Scientist: What is the target, and where does the binder sit?

Colleague: It is a polymerase nucleotidyl transferase domain-containing protein from unclassified Bacteroidota, possibly just one domain of it. The binder, a nanobody, sits on a surface of helices, strands and loops that mixes charged and hydrophobic side chains. Every structure and effect we discuss is predicted, with no binding measurements behind it.

Scientist: Here is the target sequence: MERINKIVILKEIKEQMKKILGENIQDVILFGSYVNGNAHKYSDYDILVVLKNDYDWKLEKEISEICYSIDLKYDIFTDTHLISQNQIKNSIKGKDPLFINALKNGYYV

The starting nanobody, our first reference, is: DVQLQESGGGLVQAGGSLRLSCAASGSIPSFKYIGWWRQAPGKEREFVARIYRRGKIELADSVKGRFTISIDSAENTLALQMNRLKPEDTAVYYCFAYFGGDYWGQGTQVTVSS

Folding the sequences together gives this model.
């Protein structure tokens, strides 16, 4: 059984997203159990993607497809969340502990 | 589209208990997560609790040990059991679900009297 290198996975996610979205990708952040030491074999990879611009359902679908291909390639479960800079500053998501904790305590690629 | 309808709000004395329910038009186990937010008069809406599709539960620090979140799959409802209620728990409570987008209920009033 091969160990999965989370940094390799995160870098590949970021690079694939950049090919489609260009500079709209601000950050890719790992958080949750793999960062706080509570992960087990089937724990999700909790991932936050920070976008410079607001997004719609089409962009969310494209990002989901990238993450699904990564799940298949590495035999993992990613749980990917999106937030824009505007949402961080001006929406209820900026006050959600999920996003606050990921931004503050997550591992940045 | 997902539609959410809260029920179970009301007036209760401090120290008492109340159970909120949220009925959903879609299958609750298929949502990425579903939960509760609340808004006290003159304040911003704040997170209370959520449960993820894979069973992880998150609770706001202010309600840990007092509130319990659960799903009743047979009735396709989300529940929030609220025990040892305090006047500061007085708020409109909103059901919230994420399933390819954000879905909110219209809210139910909870009032905790001294």
């Amino acid at each position: 059984m091969e160990r999965i290198n989370k940094i390799v996975i995160l870098k590949e996610i970021k690079e694939q997203m950049k090919k489609i979205l260009g500079e709209n990708i601000q950050d890719v952040i790992l958080f949750g159990s793999y960062v706080n030491g509570n992960a087990h074999k089937y724990s999700d990879y909790d991932i936050l993607v920070v976008l410079k611009n607001d997004y719609d359902w089409k962009l969310e679908k494209e990002i989901s497809e990238i993450c699904y291909s990564i799940d298949l390639k590495y035999d993992i479960f990613t749980d990917t969340h999106l937030i824009s800079q505007n949402q961080i500053k001006n929406s209820i998501k900026g006050k959600d502990p999920l996003f606050i904790n990921a931004l503050k305590n997550g591992y940045y690629v | 589209d997902v539609q959410l309808q809260e029920s179970g709000g009301g007036l209760v004395q401090a120290g008492g208990s109340l159970r909120l329910s949220c009925a959903a038009s879609g299958s609750i186990p298929s949502f990425k997560y579903i939960g509760w937010w609340r808004q006290a008069p003159g304040k911003e809406r704040e997170f209370v609790a959520r449960i993820y599709r894979r069973g992880k539960i998150e609770l706001a620090d202010s309600v840990k040990g007092r509130f319990t979140i659960s799903i009743d799959s047979a009735e396709n409802t989300l529940a929030l059991q609220m025990n040892r209620l305090k006047p500061e728990d007085t708020a409109v409570y909103y059901c919230f679900a994420y399933f390819g987008g954000d879905y909110w209920g219209q809210g139910t009033q909870v009032t905790v009297s001294s």

Numbering runs sequentially along each chain, not by an antibody scheme. Round one changes R to K at position 50, in CDR2. What happens?

Colleague: The predicted effect is strongly negative. The binder's R50 forms a salt bridge with the target's D96, whereas the lysine variant has no reliable placement. Lysine keeps the charge, so arginine's reach or its broad hydrogen-bonding tip probably matters.

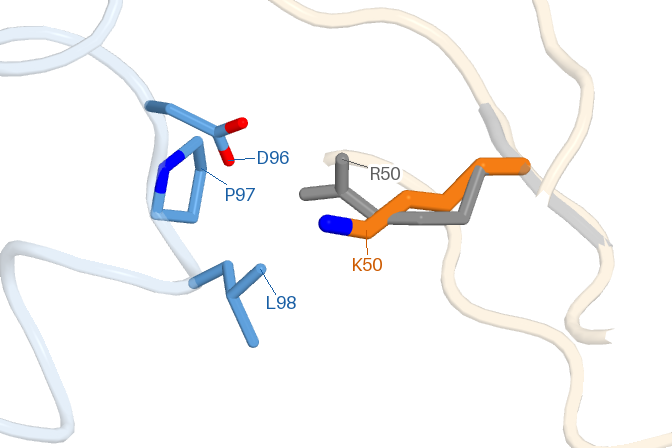
R to K at position 50, overlaid on the earlier pose near target D96, P97 and L98, with the old side chain gray, the new orange and target residues blue. These views use one predicted model apiece and draw its polar contacts as dashes; the text goes by what most predictions agree on, which may be fewer bonds.

Scientist: And R to G at position 50?

Colleague: That is expected to reduce affinity sharply. Glycine offers the target's D96 no side chain, and the docking becomes uncertain. Both replacements suggest a need for arginine itself.

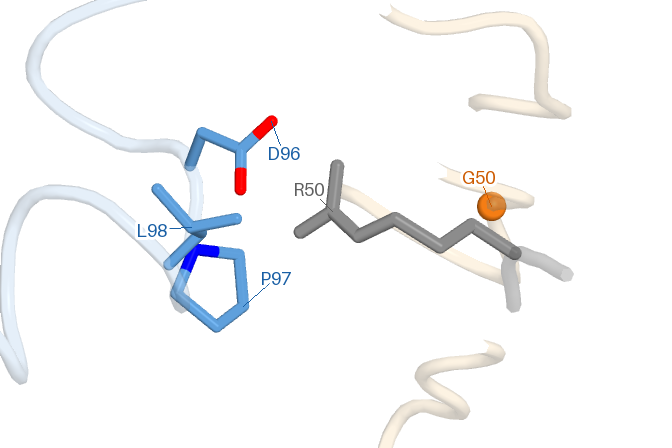
R to G at position 50, with target D96, P97 and L98.

Scientist: Next is K to L at position 56, also in CDR2.

Colleague: It is predicted to be very harmful. The binder's K56 pairs with the target's D46, and with leucine no dependable pose emerges. A hydrocarbon side chain cannot balance that carboxylate, which likely explains the loss.

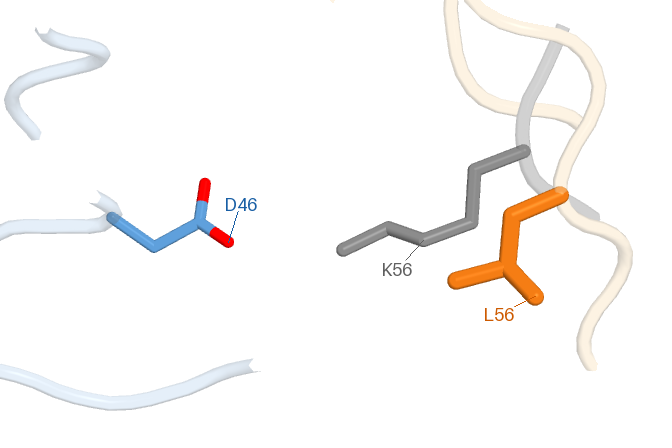
K to L at position 56, with target D46.

Scientist: What about P to L at position 29, in CDR1?

Colleague: The edit is predicted to be harmless, but no improvement. Neither residue touches the target consistently, so the reference keeps proline.

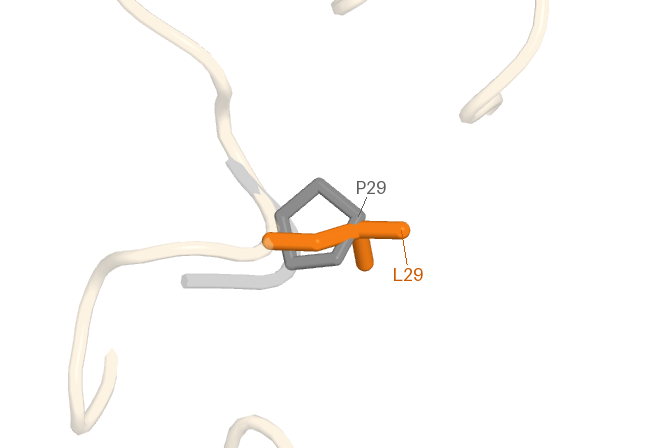
P to L at position 29, with the old binder overlaid on the new pose and no target residue near enough to draw.

Scientist: In CDR3, how does D to S at position 102 fare?

Colleague: Affinity is expected to fall steeply. The binder's D102 makes a salt bridge with the target's K93, and the serine variant cannot be placed with confidence. A neutral hydroxyl seems a poor substitute for the negative charge.

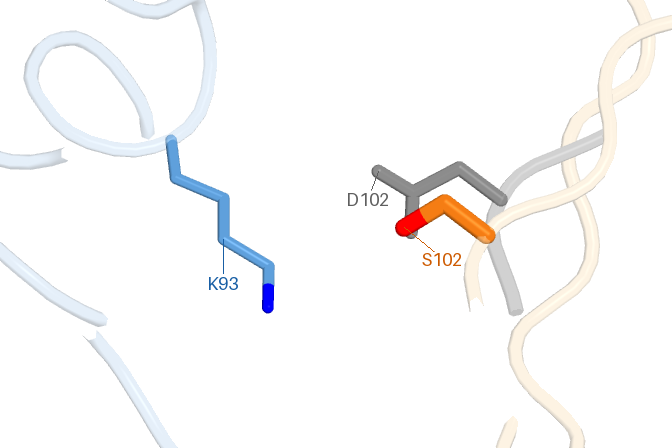
D to S at position 102, with target K93.

Scientist: And D to I at position 102?

Colleague: Again the predicted effect is strongly negative, and the pose unreliable. The target's hydrophobic I92 is nearby, but isoleucine, like serine, cannot pair with K93. The missing charge is the likely common cause.

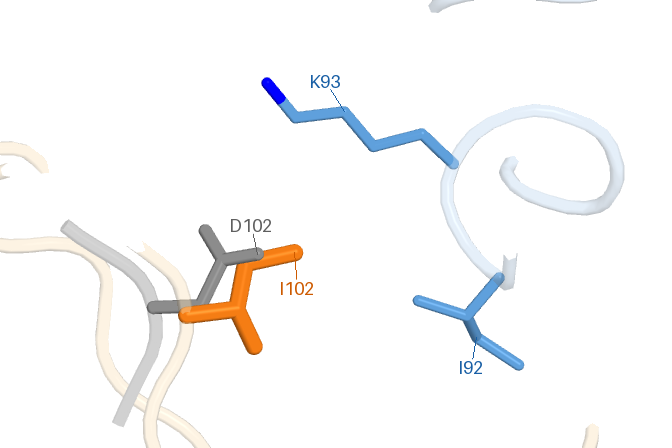
D to I at position 102, with target I92 and K93.

Scientist: The next round changes R to N at position 54, in CDR2.

Colleague: This is expected to reduce affinity. The binder's salt bridge to the target's D44 becomes a hydrogen bond from asparagine. Its Y52 gains contact with the target's L98, but that apparently does not make up for losing the charge pair.

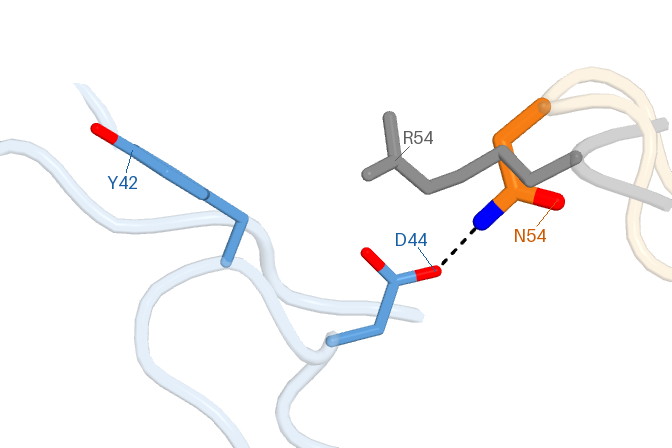
R to N at position 54, with target Y42 and D44.

Scientist: What does Y to L at position 33, in CDR1, do?

Colleague: It is predicted to be severely harmful. The binder's Y33 has no persistent target contact, yet leucine leaves the whole docking in doubt. The contacts do not explain this.

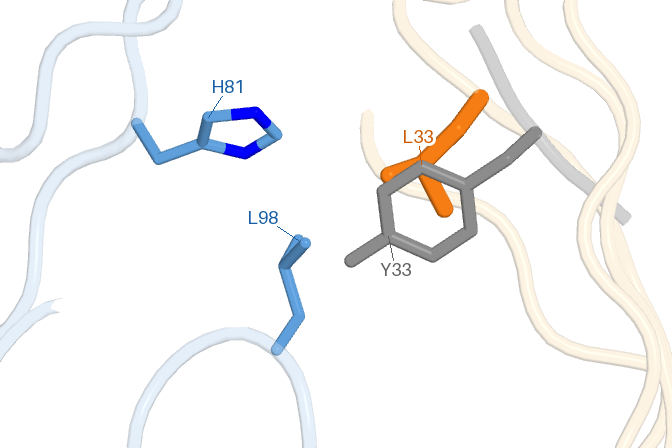
Y to L at position 33, with target H81 and L98.

Scientist: And Y to A at position 33?

Colleague: The predicted effect is negative, though less so than with leucine. Alanine makes no lasting contact either. Elsewhere, the binder's R54 settles against the target's F77, and its G100 backbone hydrogen-bonds to the target's E60. Since both replacements lose, the ring may help shape the binding loops, but that is an inference.

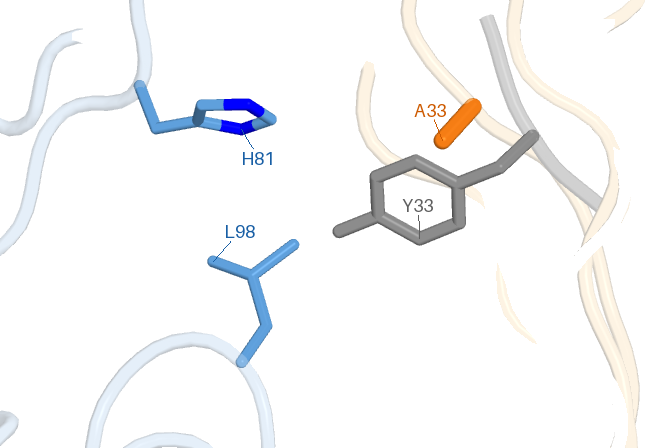
Y to A at position 33, with target H81 and L98.

Scientist: How about Y to H at position 98, in CDR3?

Colleague: That is expected to enhance affinity, and it becomes the reference. Tyrosine both hydrogen-bonds to and rests against the target's E60, while histidine keeps only the hydrogen bond. A smaller polar ring may suit the carboxylate, though the contacts alone do not account for the gain.

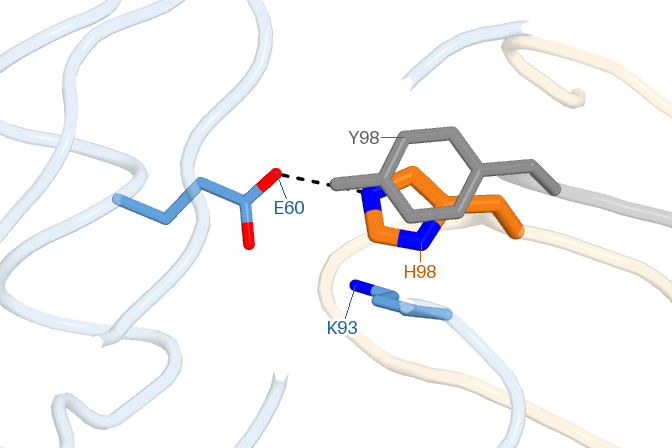
Y to H at position 98, with target E60 and K93.

Scientist: From there, K to T at position 32, in CDR1?

Colleague: This one is predicted to be harmful. The binder's K32 hydrogen-bonds to the backbone of the target's T80, while threonine holds no regular contact. It is probably too short to reach, so lysine stays.

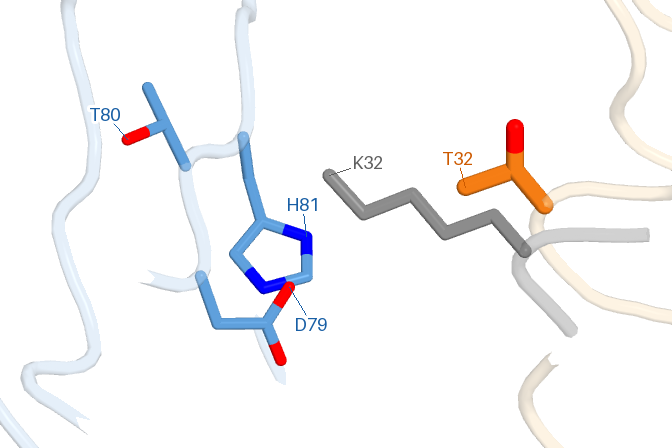
K to T at position 32, with target D79, T80 and H81.

Scientist: Then comes G to Y at position 100, in CDR3.

Colleague: The predicted effect is positive, and the edit joins H98 in the reference. Glycine only grazes the target's W57 and E60, whereas tyrosine lies against E60 and K61. Those helix residues have hydrocarbon stretches beneath their charged tips, which a flat ring can plausibly cover.

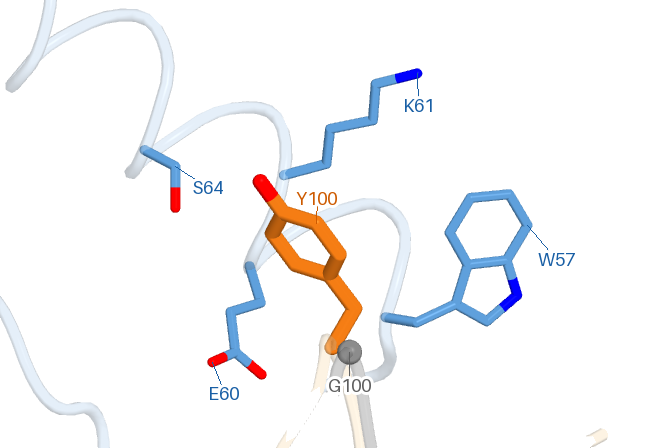
G to Y at position 100, with target W57, E60, K61 and S64.

Scientist: What happens with H to Y at position 98 now?

Colleague: The predicted effect is neutral, so H98 stays. Tyrosine keeps the hydrogen bond to the target's E60 and adds packing there, while the binder's Y100 gains contact with the target's W57. Histidine's earlier advantage seems to fade once position 100 carries a ring.

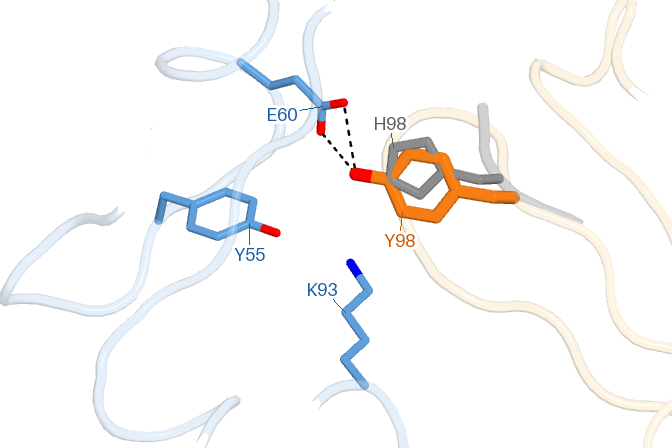
H to Y at position 98, with target Y55, E60 and K93.

Scientist: And Y to A at position 100?

Colleague: Affinity is expected to drop. Alanine touches the target's W57 but gives up tyrosine's contacts with E60 and K61. Like glycine, it appears too small to cover that helix surface.

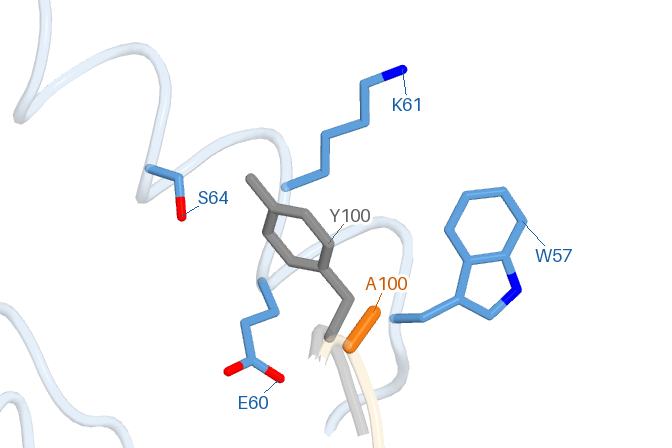
Y to A at position 100, with target W57, E60, K61 and S64.

Scientist: Back in CDR2, what about R to G at position 54?

Colleague: The predicted effect is strongly negative. In this reference, arginine pairs with the target's D44 and leans on F77, and glycine does neither. The binder's K56 also loses its bridge to the target's D46, although its Y33 gains contact with the target's H81. With asparagine's smaller loss, this suggests a hydrogen bond recovers only part of arginine's contribution.

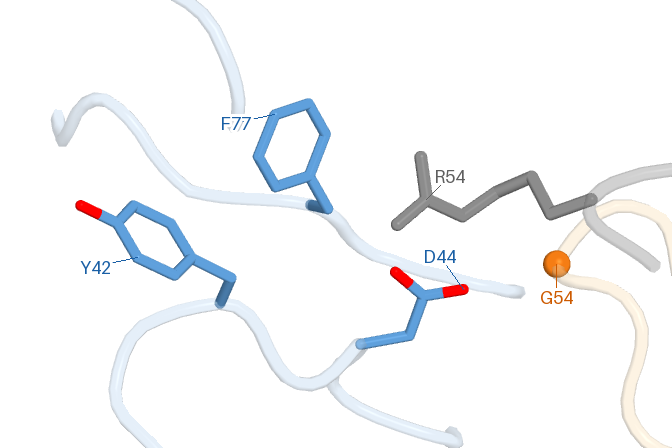
R to G at position 54, with target Y42, D44 and F77.

Scientist: How does Y to H at position 52, also in CDR2, turn out?

Colleague: It is predicted to be helpful and is carried into the reference. Here either ring merely brushes the target's D79, H81 and L98. The gains lie elsewhere: the binder's Y33 meets the target's H81, and its H98 presses against the target's E60. Perhaps the smaller ring lets other residues settle closer.

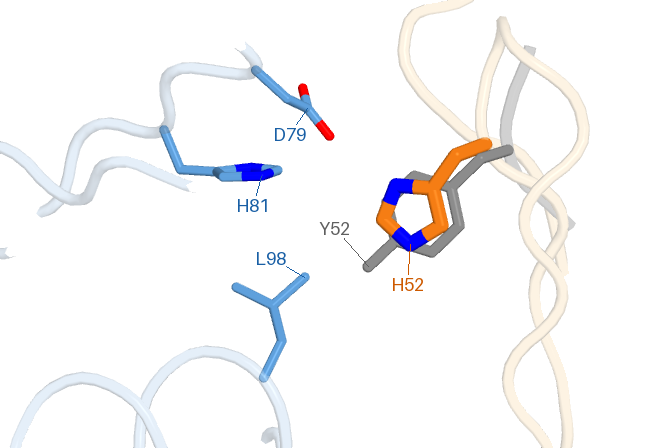
Y to H at position 52, with target D79, H81 and L98.

Scientist: And Y to F at position 100?

Colleague: Affinity is expected to stay about the same, so tyrosine remains. Phenylalanine keeps the contacts with the target's E60 and K61 but loses the one tyrosine now makes with W57. The ring seems to matter more than the hydroxyl.

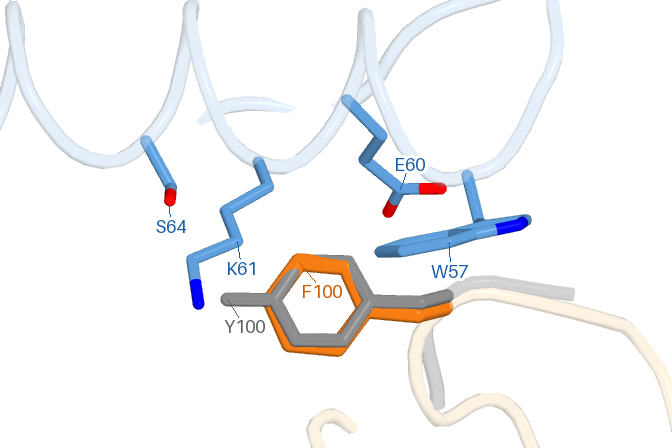
Y to F at position 100, with target W57, E60, K61 and S64.

Scientist: Which design is best overall?

Colleague: The one carrying H52, H98 and Y100, which is predicted to bind far better than the start, with a confidently modelled interface: DVQLQESGGGLVQAGGSLRLSCAASGSIPSFKYIGWWRQAPGKEREFVARIHRRGKIELADSVKGRFTISIDSAENTLALQMNRLKPEDTAVYYCFAHFYGDYWGQGTQVTVSS

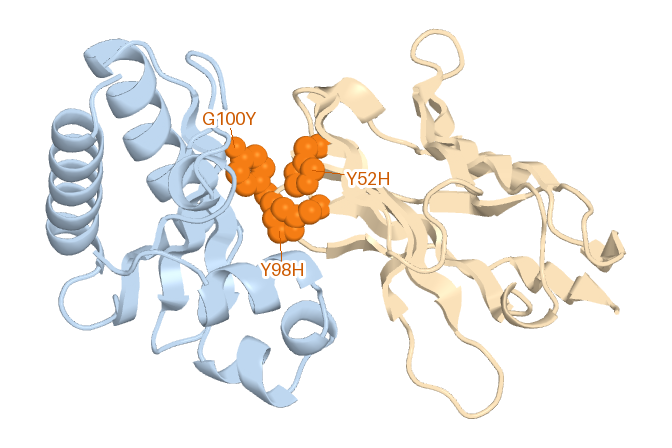
The final complex, with the target pale blue, the binder pale orange and side chains that differ from the start as orange spheres.

Scientist: So what does this target want from a binder?

Colleague: The predictions favor complementary charges: binder R50 for target D96, R54 for D44, K56 for D46, and D102 for K93. They also favor the long binder K32, which in the final model reaches the target's D79, H81 and T80 backbone.

Against the target's W57, E60 and K61, they favor an aromatic ring at binder position 100, with histidine or tyrosine at 98 to hydrogen-bond to E60. Histidine is preferred at 52 and tyrosine at 33. The binder's framework residues W37, E44 and F47 contact the target's I92, K95, D96 and P97, though no round tests them.

The edits to avoid, by these predictions, are neutralizing the charged positions, swapping R50 even for lysine, shrinking position 100, and replacing Y33 with a small or aliphatic residue.